Scientist: A lone histidine sits among alanines on one strand of this flavin reductase site, facing an 83-residue minibinder.

The target's sequence is MRLSLERDTLPAVDPKALRNAFGHFPTGVCIVAATLPNGERIGVTVNSFTSVSLDPPLLLVCLARSLRSHDALVTSGGFAITVLHGEQAPVSTRFASSGADKWLDMEASEGAAGGLILNPHLAWFDCAAHAALPGGDHTILLGRVLRHGTVEQAAPLLYYRGGYAALAAGRTA

The binder starts as NDFDFEGFYKELKNESDEKKKEKILKKYKKEFKKIAKKGISAEEVFELQQKAQQIEEELSEEDYKYRARLLRFMGGIYLKLKQ

Structure prediction before any mutation:
């Protein structure tokens, strides 16, 4: 293998094809949100959530550096993650846009470190900023979980191959 | 620019009284303001904030909230500098 790599040139990875391939891994859908130190509310839809550690309690999300809210979220000192339930595709679409009115009529609860938890939700994580690491065209934003909550009787909103999906009825074992 | 995050973490860790922890936070906010008034750039604030997040110190959950409050204060200054 090592000698093969030294003698061969690999074709450039096509970003569109790679994004499509990444989409074959189904995910939930989250909103990353905070009240900024100046009082402004920001939020963005992501599907790049990963649990990292139980002790200390850590999670991560990956934020595109091209997002208008990128620098504000990375420097906010705190943020919340809201996991969307199956009927919240419109919320996902709203926070995936750059519209100025995304917070109009939006119910949210404040966390301990400036995070904003959207209501309703499937689950939520109230985080203090832990670290921000480079990830190419994204920033890997780690949060330390201060508090969390779940809703027992709701189904998740899923994202698969560029579209929203639902969890199948529980007919299998 | 050097900012003494290690000192901040150690003072919090060695203090049990909430009123005194608040004074510690105010002290370090003032120290950062002095640095910012000397003409710090937004990039320099970002870099200092990144350095603070790389310092390993075992903080209680309560003290981690004070860390978050200082980082948010720095974030506010960052936002002002970007405007």
């Amino acid at each position: 293998m090592r000698l093969s790599l030294e003698r061969d040139t690999l074709p450039a990875v096509d970003p569109k094809a790679l994004r499509n391939a990444f989409g074959h891994f189904p995910t939930g859908v989250c909103i990353v949100a905070a009240t900024l130190p100046n009082g402004e509310r920001i939020g963005v839809t992501v599907n790049s959530f990963t649990s990292v550690s139980l002790d200390p309690p850590l999670l991560l999300v990956c934020l595109a550096r091209s997002l208008r809210s990128h620098d504000a979220l990375v420097t906010s000192g705190g943020f919340a993650i809201t996991v969307l339930h199956g009927e919240q595709a419109p919320v996902s679409t709203r926070f995936a846009s750059s519209g100025a009115d995304k917070w109009l009529d939006m119910e949210a609860s404040e966390g301990a470190a400036g995070g904003l938890i959207l209501n309703p939700h499937l689950a939520w994580f109230d985080c203090a900023a832990h670290a921000a690491l480079p990830g190419g065209d994204h920033t890997i934003l780690l949060g330390r979980v201060l508090r969390h909550g779940t809703v027992e009787q709701a189904a998740p909103l899923l994202y698969y191959r560029g579209g929203y999906a639902a969890l199948a009825a529980g007919r299998t074992a | 620019n050097d900012f003494d995050f290690e000192g901040f973490y150690k003072e919090l860790k060695n203090e049990s009284d909430e009123k005194k922890k608040e004074k510690i936070l105010k002290k370090y906010k003032k120290e950062f303001k002095k640095i910012a008034k000397k003409g710090i750039s937004a990039e320099e604030v970002f870099e200092l904030q990144q350095k603070a997040q790389q310092i390993e110190e075992e903080l209680s959950e309560e003290d981690y909230k004070y860390r978050a409050r200082l980082l948010r204060f720095m974030g506010g200054i960052y936002l002002k500098l970007k405007q």

How do they meet?

Colleague: Every structure and binding outcome here is a computer prediction, with nothing measured. The binder's third helix brings Phe46 and Gln49 against target Thr75, and Gln53 against that histidine, His130. From its fourth helix, Tyr64 and Arg67 also reach His130, Arg72 meets the target's loops, and Tyr78 meets target Asp71.

Scientist: What happens with leucine 71 to methionine, in the binder's fourth helix?

Colleague: The candidate ranks about the same, so the parent sequence, our best so far, stays. Leucine grazes target Thr75, Gly77 and Ala129, while the similarly nonpolar methionine grazes just the first two.

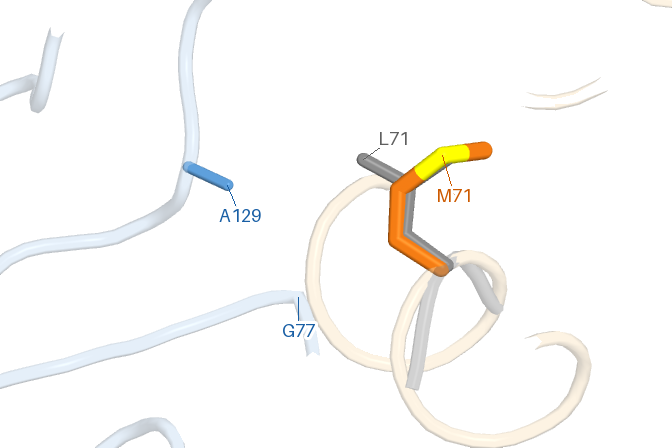
Leucine 71 to methionine, with the old side chain gray, the new one orange, and target Gly77 and Ala129 blue. Each close-up shows one of several predicted models, with close polar atoms joined by dashes; some don't hold up in repeat predictions, and the text doesn't count them.

Scientist: And its neighbor, arginine 72 to valine?

Colleague: That ranks far worse. Arginine hydrogen-bonds to the target backbone at Thr35, Ser76 and Ala113, and rests against Pro37. Valine is short and has no side-chain donors, which may explain why the candidate has no reliable placement.

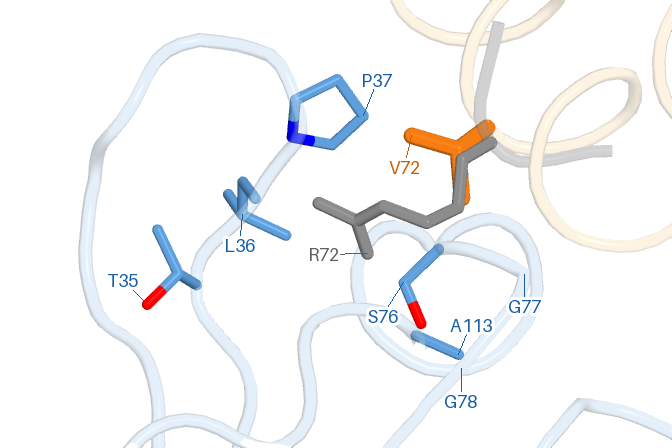
Arginine 72 to valine, overlaid on the earlier pose near target Thr35, Pro37, Ser76 and Ala113.

Scientist: Suppose we combine tyrosine 64 to tryptophan, arginine 67 to alanine and glycine 76 to glutamine, all in that helix?

Colleague: Together they rank far worse, with no dependable pose. In the parent sequence, Tyr64 hydrogen-bonds to target His130, Arg67 bonds to the backbone of Ala129 and His130, and Gly76 brushes Pro37. Lost hydrogen bonds or added bulk could be responsible, but the swaps cannot be judged separately.

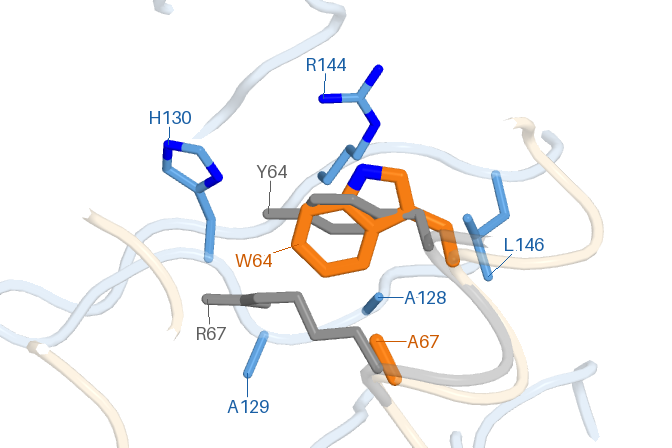
Tyrosine 64 to tryptophan and arginine 67 to alanine, with target Ala129, His130 and Arg144.

Scientist: What about arginine 72 to proline?

Colleague: It ranks far worse, and its position on the target is uncertain. Proline cannot replace arginine's bonds to the target backbone, and probably distorts the binder's helix too.

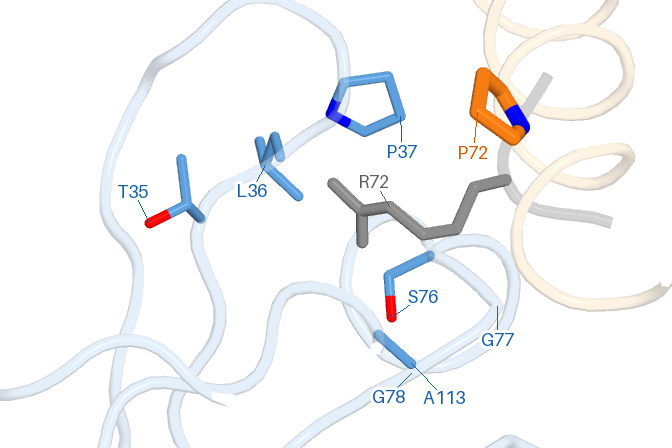
Arginine 72 to proline, overlaid on the earlier pose near target Thr35, Pro37 and Ser76.

Scientist: How do glutamine 50 to asparagine, glutamate 58 to proline and glutamate 61 to isoleucine fare together?

Colleague: This candidate ranks far better and becomes the parent sequence. In the third helix, Asn50 hydrogen-bonds to the backbone of target Ala132, a residue glutamine only brushes. Position 58, in the connecting loop, has no lasting target contact either way. In the fourth helix, Glu61 skims target Val145 and Leu146, whereas Ile61 skims Ala112, Leu146 and Arg147.

The whole pose shifts as well. Binder Phe46 trades target Thr75 for Ala132, Gln54 gains a bond to the His130 backbone, and Tyr64 loses its bond to that histidine. A stiffer loop or a less polar position 61 might favor this seating, but no single swap can take the credit.

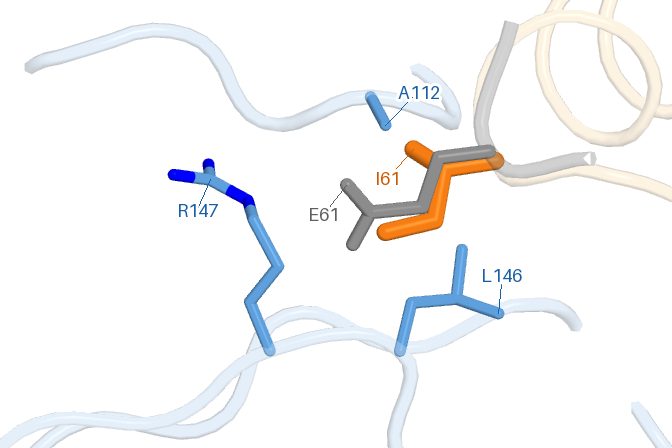
Glutamate 61 to isoleucine, with the old binder overlaid on the new pose near target Ala112, Leu146 and Arg147.

Scientist: On this background, what does leucine 71 to methionine do?

Colleague: Now it ranks better, and it is carried forward. Both side chains lie against target Gly77, while binder Gln54 exchanges its backbone bond for packing against target His130 and Ala131. Flexible methionine may suit the shifted pose, so a neutral swap can deserve another look once its surroundings change.

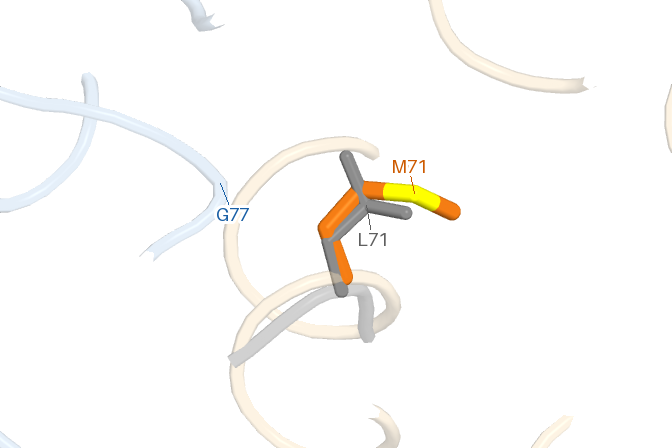
Leucine 71 to methionine beside target Gly77.

Scientist: And phenylalanine 46 to methionine, in the third helix?

Colleague: The ranking hardly moves, and the parent sequence keeps phenylalanine. Its ring presses against target Val74 and Ala132, whereas methionine only brushes those and Thr75. That closer packing seems dispensable.

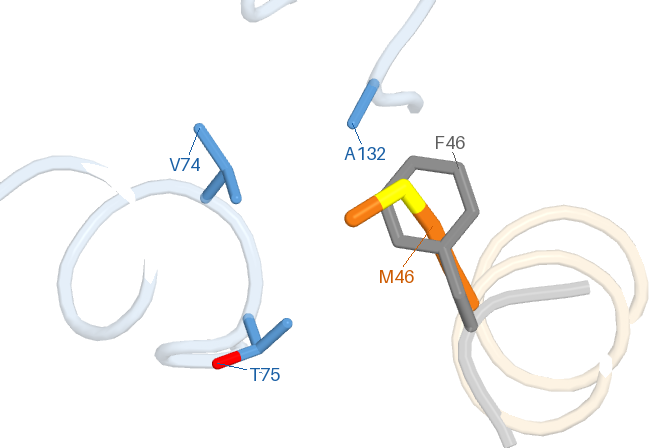
Phenylalanine 46 to methionine, with target Val74, Thr75 and Ala132.

Scientist: What comes of glycine 75 to leucine, in the fourth helix?

Colleague: The result ranks far worse. Glycine scarcely reaches target Thr75, while leucine settles against target Pro37, Ala72 and Ser76. Meanwhile, binder Phe46 and Asn50 lose their packing and bond to Ala132. The added bulk may lever the binder out of position, gaining local contacts at the expense of distant ones.

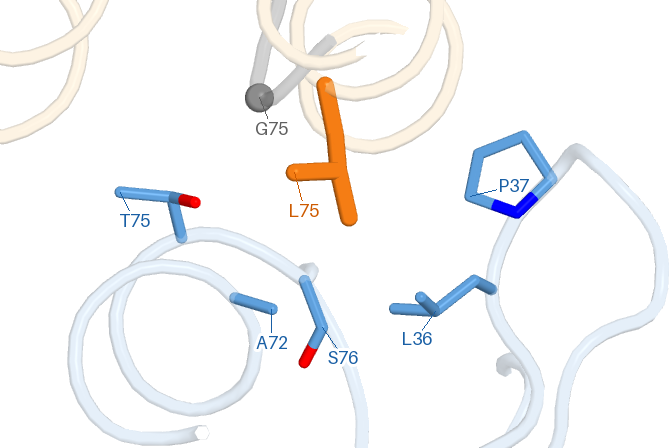
Glycine 75 to leucine among target Pro37, Ala72, Thr75 and Ser76.

Scientist: Near that helix's end, how about lysine 82 to tyrosine?

Colleague: It ranks far worse. Lysine lightly touches target Asp71, and tyrosine finds no stable partner. Binder Gln54 also loses its packing on target His130 and Ala131. A lost charge attraction might contribute, but so faint a contact hardly explains the drop.

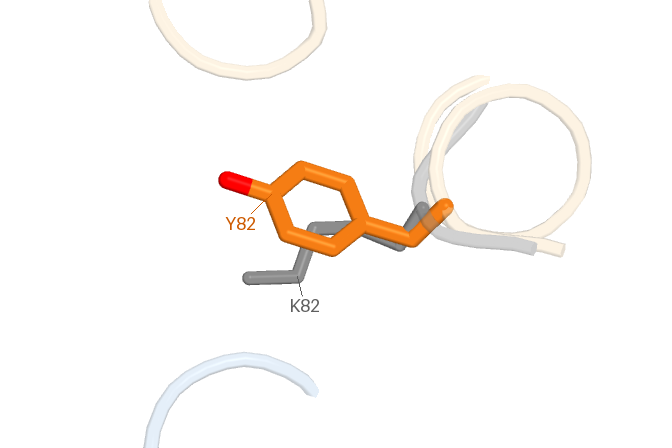
Lysine 82 to tyrosine, with the old binder overlaid on the new pose and no target residue near enough to draw.

Scientist: Back in the third helix, what about glutamine 49 to aspartate?

Colleague: Aspartate ranks far worse. Glutamine lies against target Thr75 and hydrogen-bonds to its backbone, while aspartate merely skims Val74 and Thr75. Being shorter, charged and without a side-chain donor, it probably cannot satisfy that backbone.

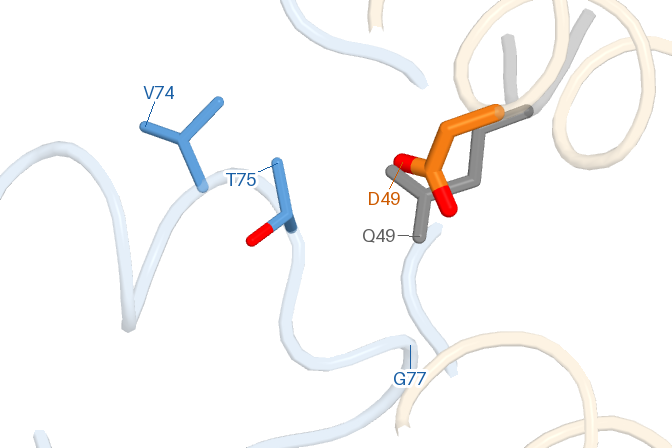
Glutamine 49 to aspartate near target Val74, Thr75 and Gly77.

Scientist: Take tyrosine 64 to tryptophan, tyrosine 78 to phenylalanine and leucine 79 to glutamine. Where does that candidate rank?

Colleague: Far worse than the parent sequence. Tyr64 fits against target Ala128, Arg144 and Leu146 and hydrogen-bonds to Arg144; tryptophan meets His130 and Arg144 without the bond. Phe78 preserves packing on target Asp71 and Thr75, while Gln79 keeps leucine's contact with target Ala72 but loses Asp71. The missing Tyr64 hydroxyl is a plausible cause, though not isolated here.

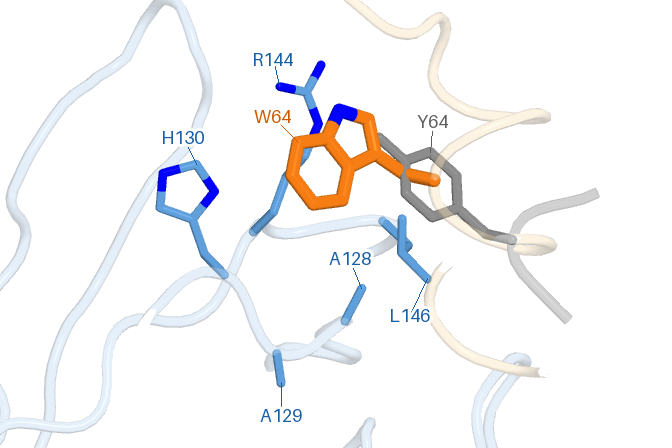
Tyrosine 64 to tryptophan, with target Ala128, His130, Arg144 and Leu146.

Scientist: And glutamate 56 to aspartate, in the binder's loop?

Colleague: That ranks about level and is not kept. Neither residue holds a contact with the target, and the charge is unchanged.

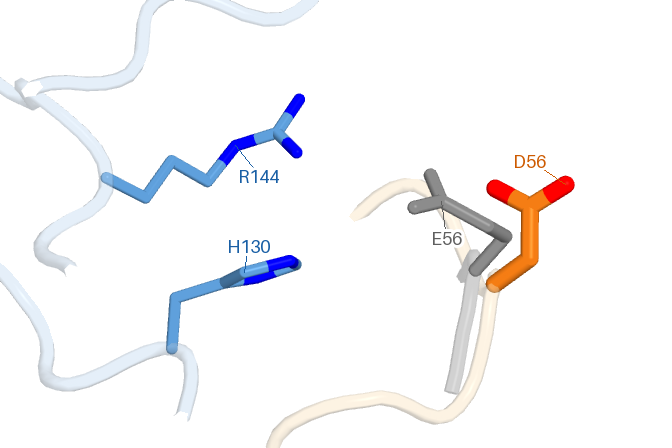
Glutamate 56 to aspartate, with target His130 and Arg144.

Scientist: What if phenylalanine 46 to methionine comes with isoleucine 61 to threonine and lysine 65 to arginine?

Colleague: The combination ranks far worse. Position 46 moves from target Val74 and Ala132 to Thr75. Position 61 leaves target Arg147 for Leu146 and a bond to Arg144, and position 65 leaves Ala112 for Leu146. Since Met46 alone is neutral, the cost likely comes from the other swaps or their interplay with it.

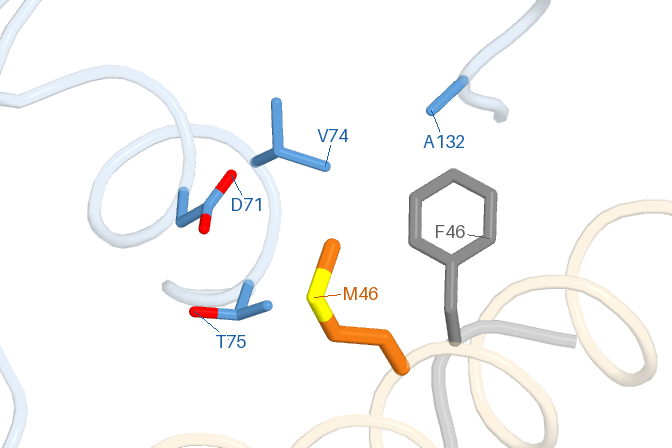
Phenylalanine 46 to methionine near target Asp71, Val74, Thr75 and Ala132.

Scientist: How about arginine 67 to threonine, alanine 68 to leucine and arginine 72 to lysine?

Colleague: These fourth-helix swaps rank far worse. Threonine loses arginine's bond to the target's Ala129 backbone, and leucine only grazes target Ala113, where alanine sits snugly. Lys72 keeps the contact with target Pro37 and adds backbone bonds to Thr35 and Ser76, which Arg72 lacks in this parent sequence. Lost reach at 67 or crowding at 68 may outweigh those gains.

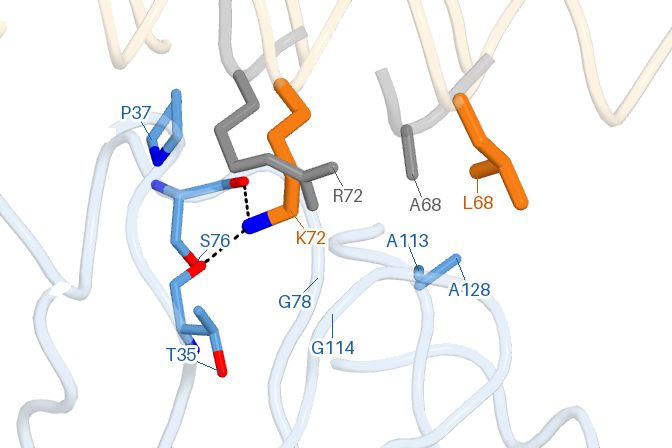
Arginine 72 to lysine and alanine 68 to leucine, with target Thr35, Pro37, Ser76 and Ala113.

Scientist: What does glutamine 53 to leucine do in the third helix?

Colleague: It ranks worse. Either residue rests on target Ala129 and His130, but with leucine, binder Asn50 loses its backbone bond and Gln54 its packing. Branched, nonpolar leucine may disturb how its neighbors meet the strand.

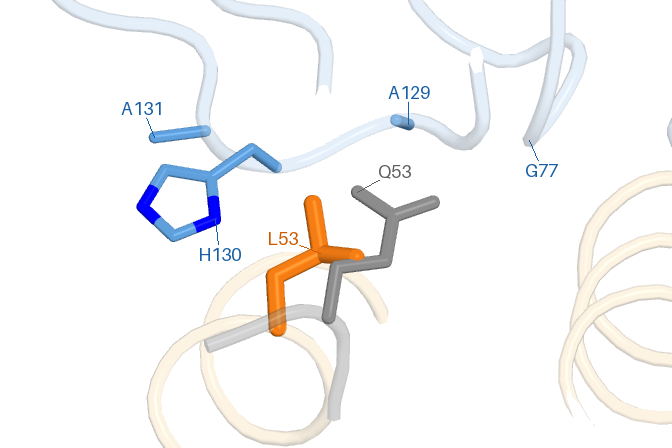
Glutamine 53 to leucine beside target Ala129, His130 and Ala131.

Scientist: And asparagine 1 to methionine, asparagine 50 to glutamine and glutamate 62 to lysine?

Colleague: The rank is essentially unchanged, so the parent sequence stands. Binder positions 1 and 62 have no persistent target contact before or after. Gln50 keeps the bond to target Ala132's backbone and adds packing there, suggesting that either amide serves.

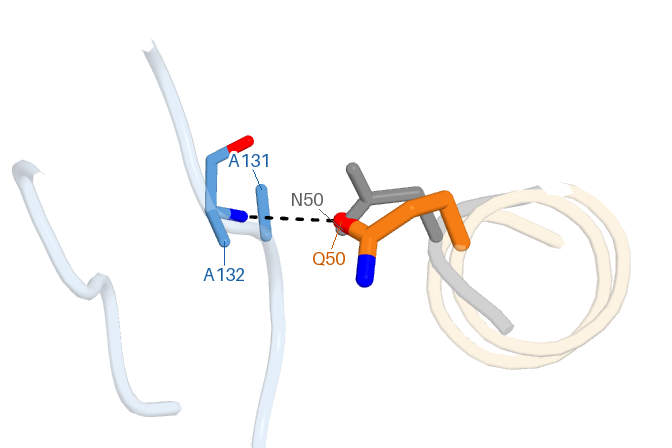
Asparagine 50 to glutamine near target Ala131 and Ala132.

Scientist: What about tyrosine 64 to arginine alone?

Colleague: That candidate ranks far worse and has no trustworthy pose. The swap removes the ring lying against target Ala128, Arg144 and Leu146, and its positive charge may be repelled by Arg144.

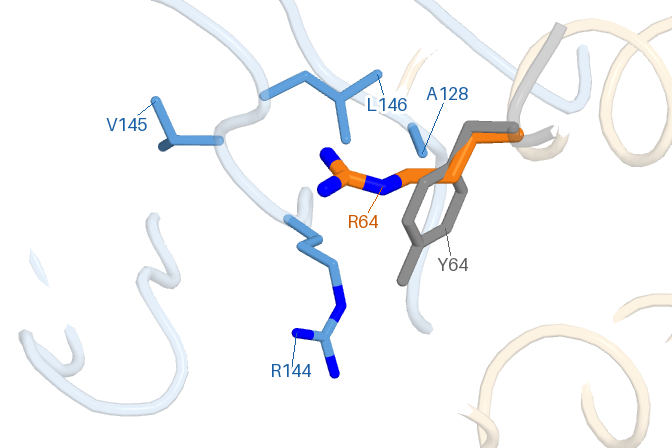
Tyrosine 64 to arginine, overlaid on the earlier pose near target Ala128, Arg144 and Leu146.

Scientist: And arginine 72 to tyrosine?

Colleague: Tyrosine ranks far worse, leaving the placement unresolved. Arginine here leans on target Pro37, and a rigid ring may fit among those loops less easily than a flexible, charged chain.

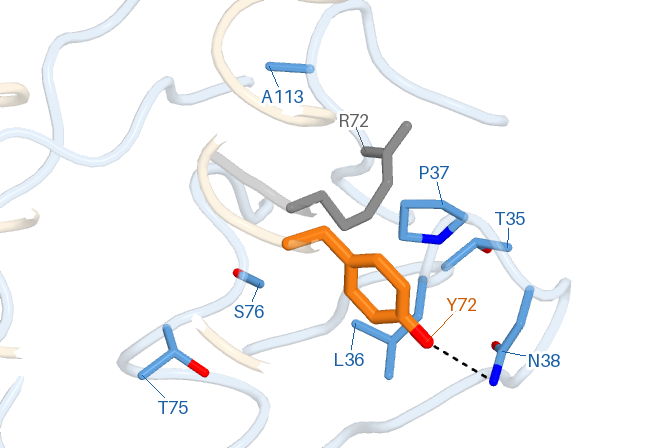
Arginine 72 to tyrosine, with target Thr35, Pro37, Ser76 and Ala113.

Scientist: Which design comes out best overall?

Colleague: The one combining glutamine 50 to asparagine, glutamate 58 to proline, glutamate 61 to isoleucine and leucine 71 to methionine. It ranks far better than the start, with a confidently predicted interface.

Its sequence is NDFDFEGFYKELKNESDEKKKEKILKKYKKEFKKIAKKGISAEEVFELQNKAQQIEEPLSIEDYKYRARLMRFMGGIYLKLKQ

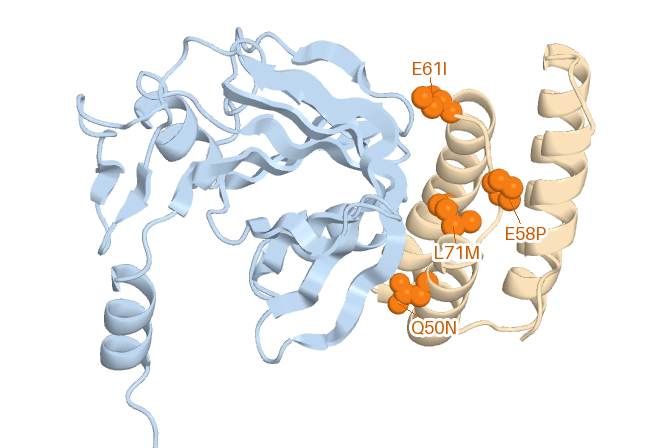
The final complex, with the target pale blue, the binder pale orange and side chains that differ from the start as orange spheres.

Scientist: So what does this target want from a binder?

Colleague: The predictions favor two helices whose polar side chains reach exposed target backbone: Gln49 to Thr75, an amide at 50 to Ala132, and probably Arg67 to Ala129, though that arginine is only changed alongside other residues. Binder Gln53 and Gln54 cover target His130, Tyr64 offers a ring and hydroxyl to target Arg144, and Arg72 outranks valine, proline and tyrosine beside target Pro37. In the pose that comes with Asn50, Pro58 and Ile61, methionine is preferred at binder position 71, while position 46 accepts phenylalanine or methionine.

They disfavor leucine's bulk at binder position 75, aspartate at 49, leucine at 53, arginine at 64 and tyrosine at 82. Extra contacts in one place seem a poor trade when they loosen the third helix from the target's histidine strand.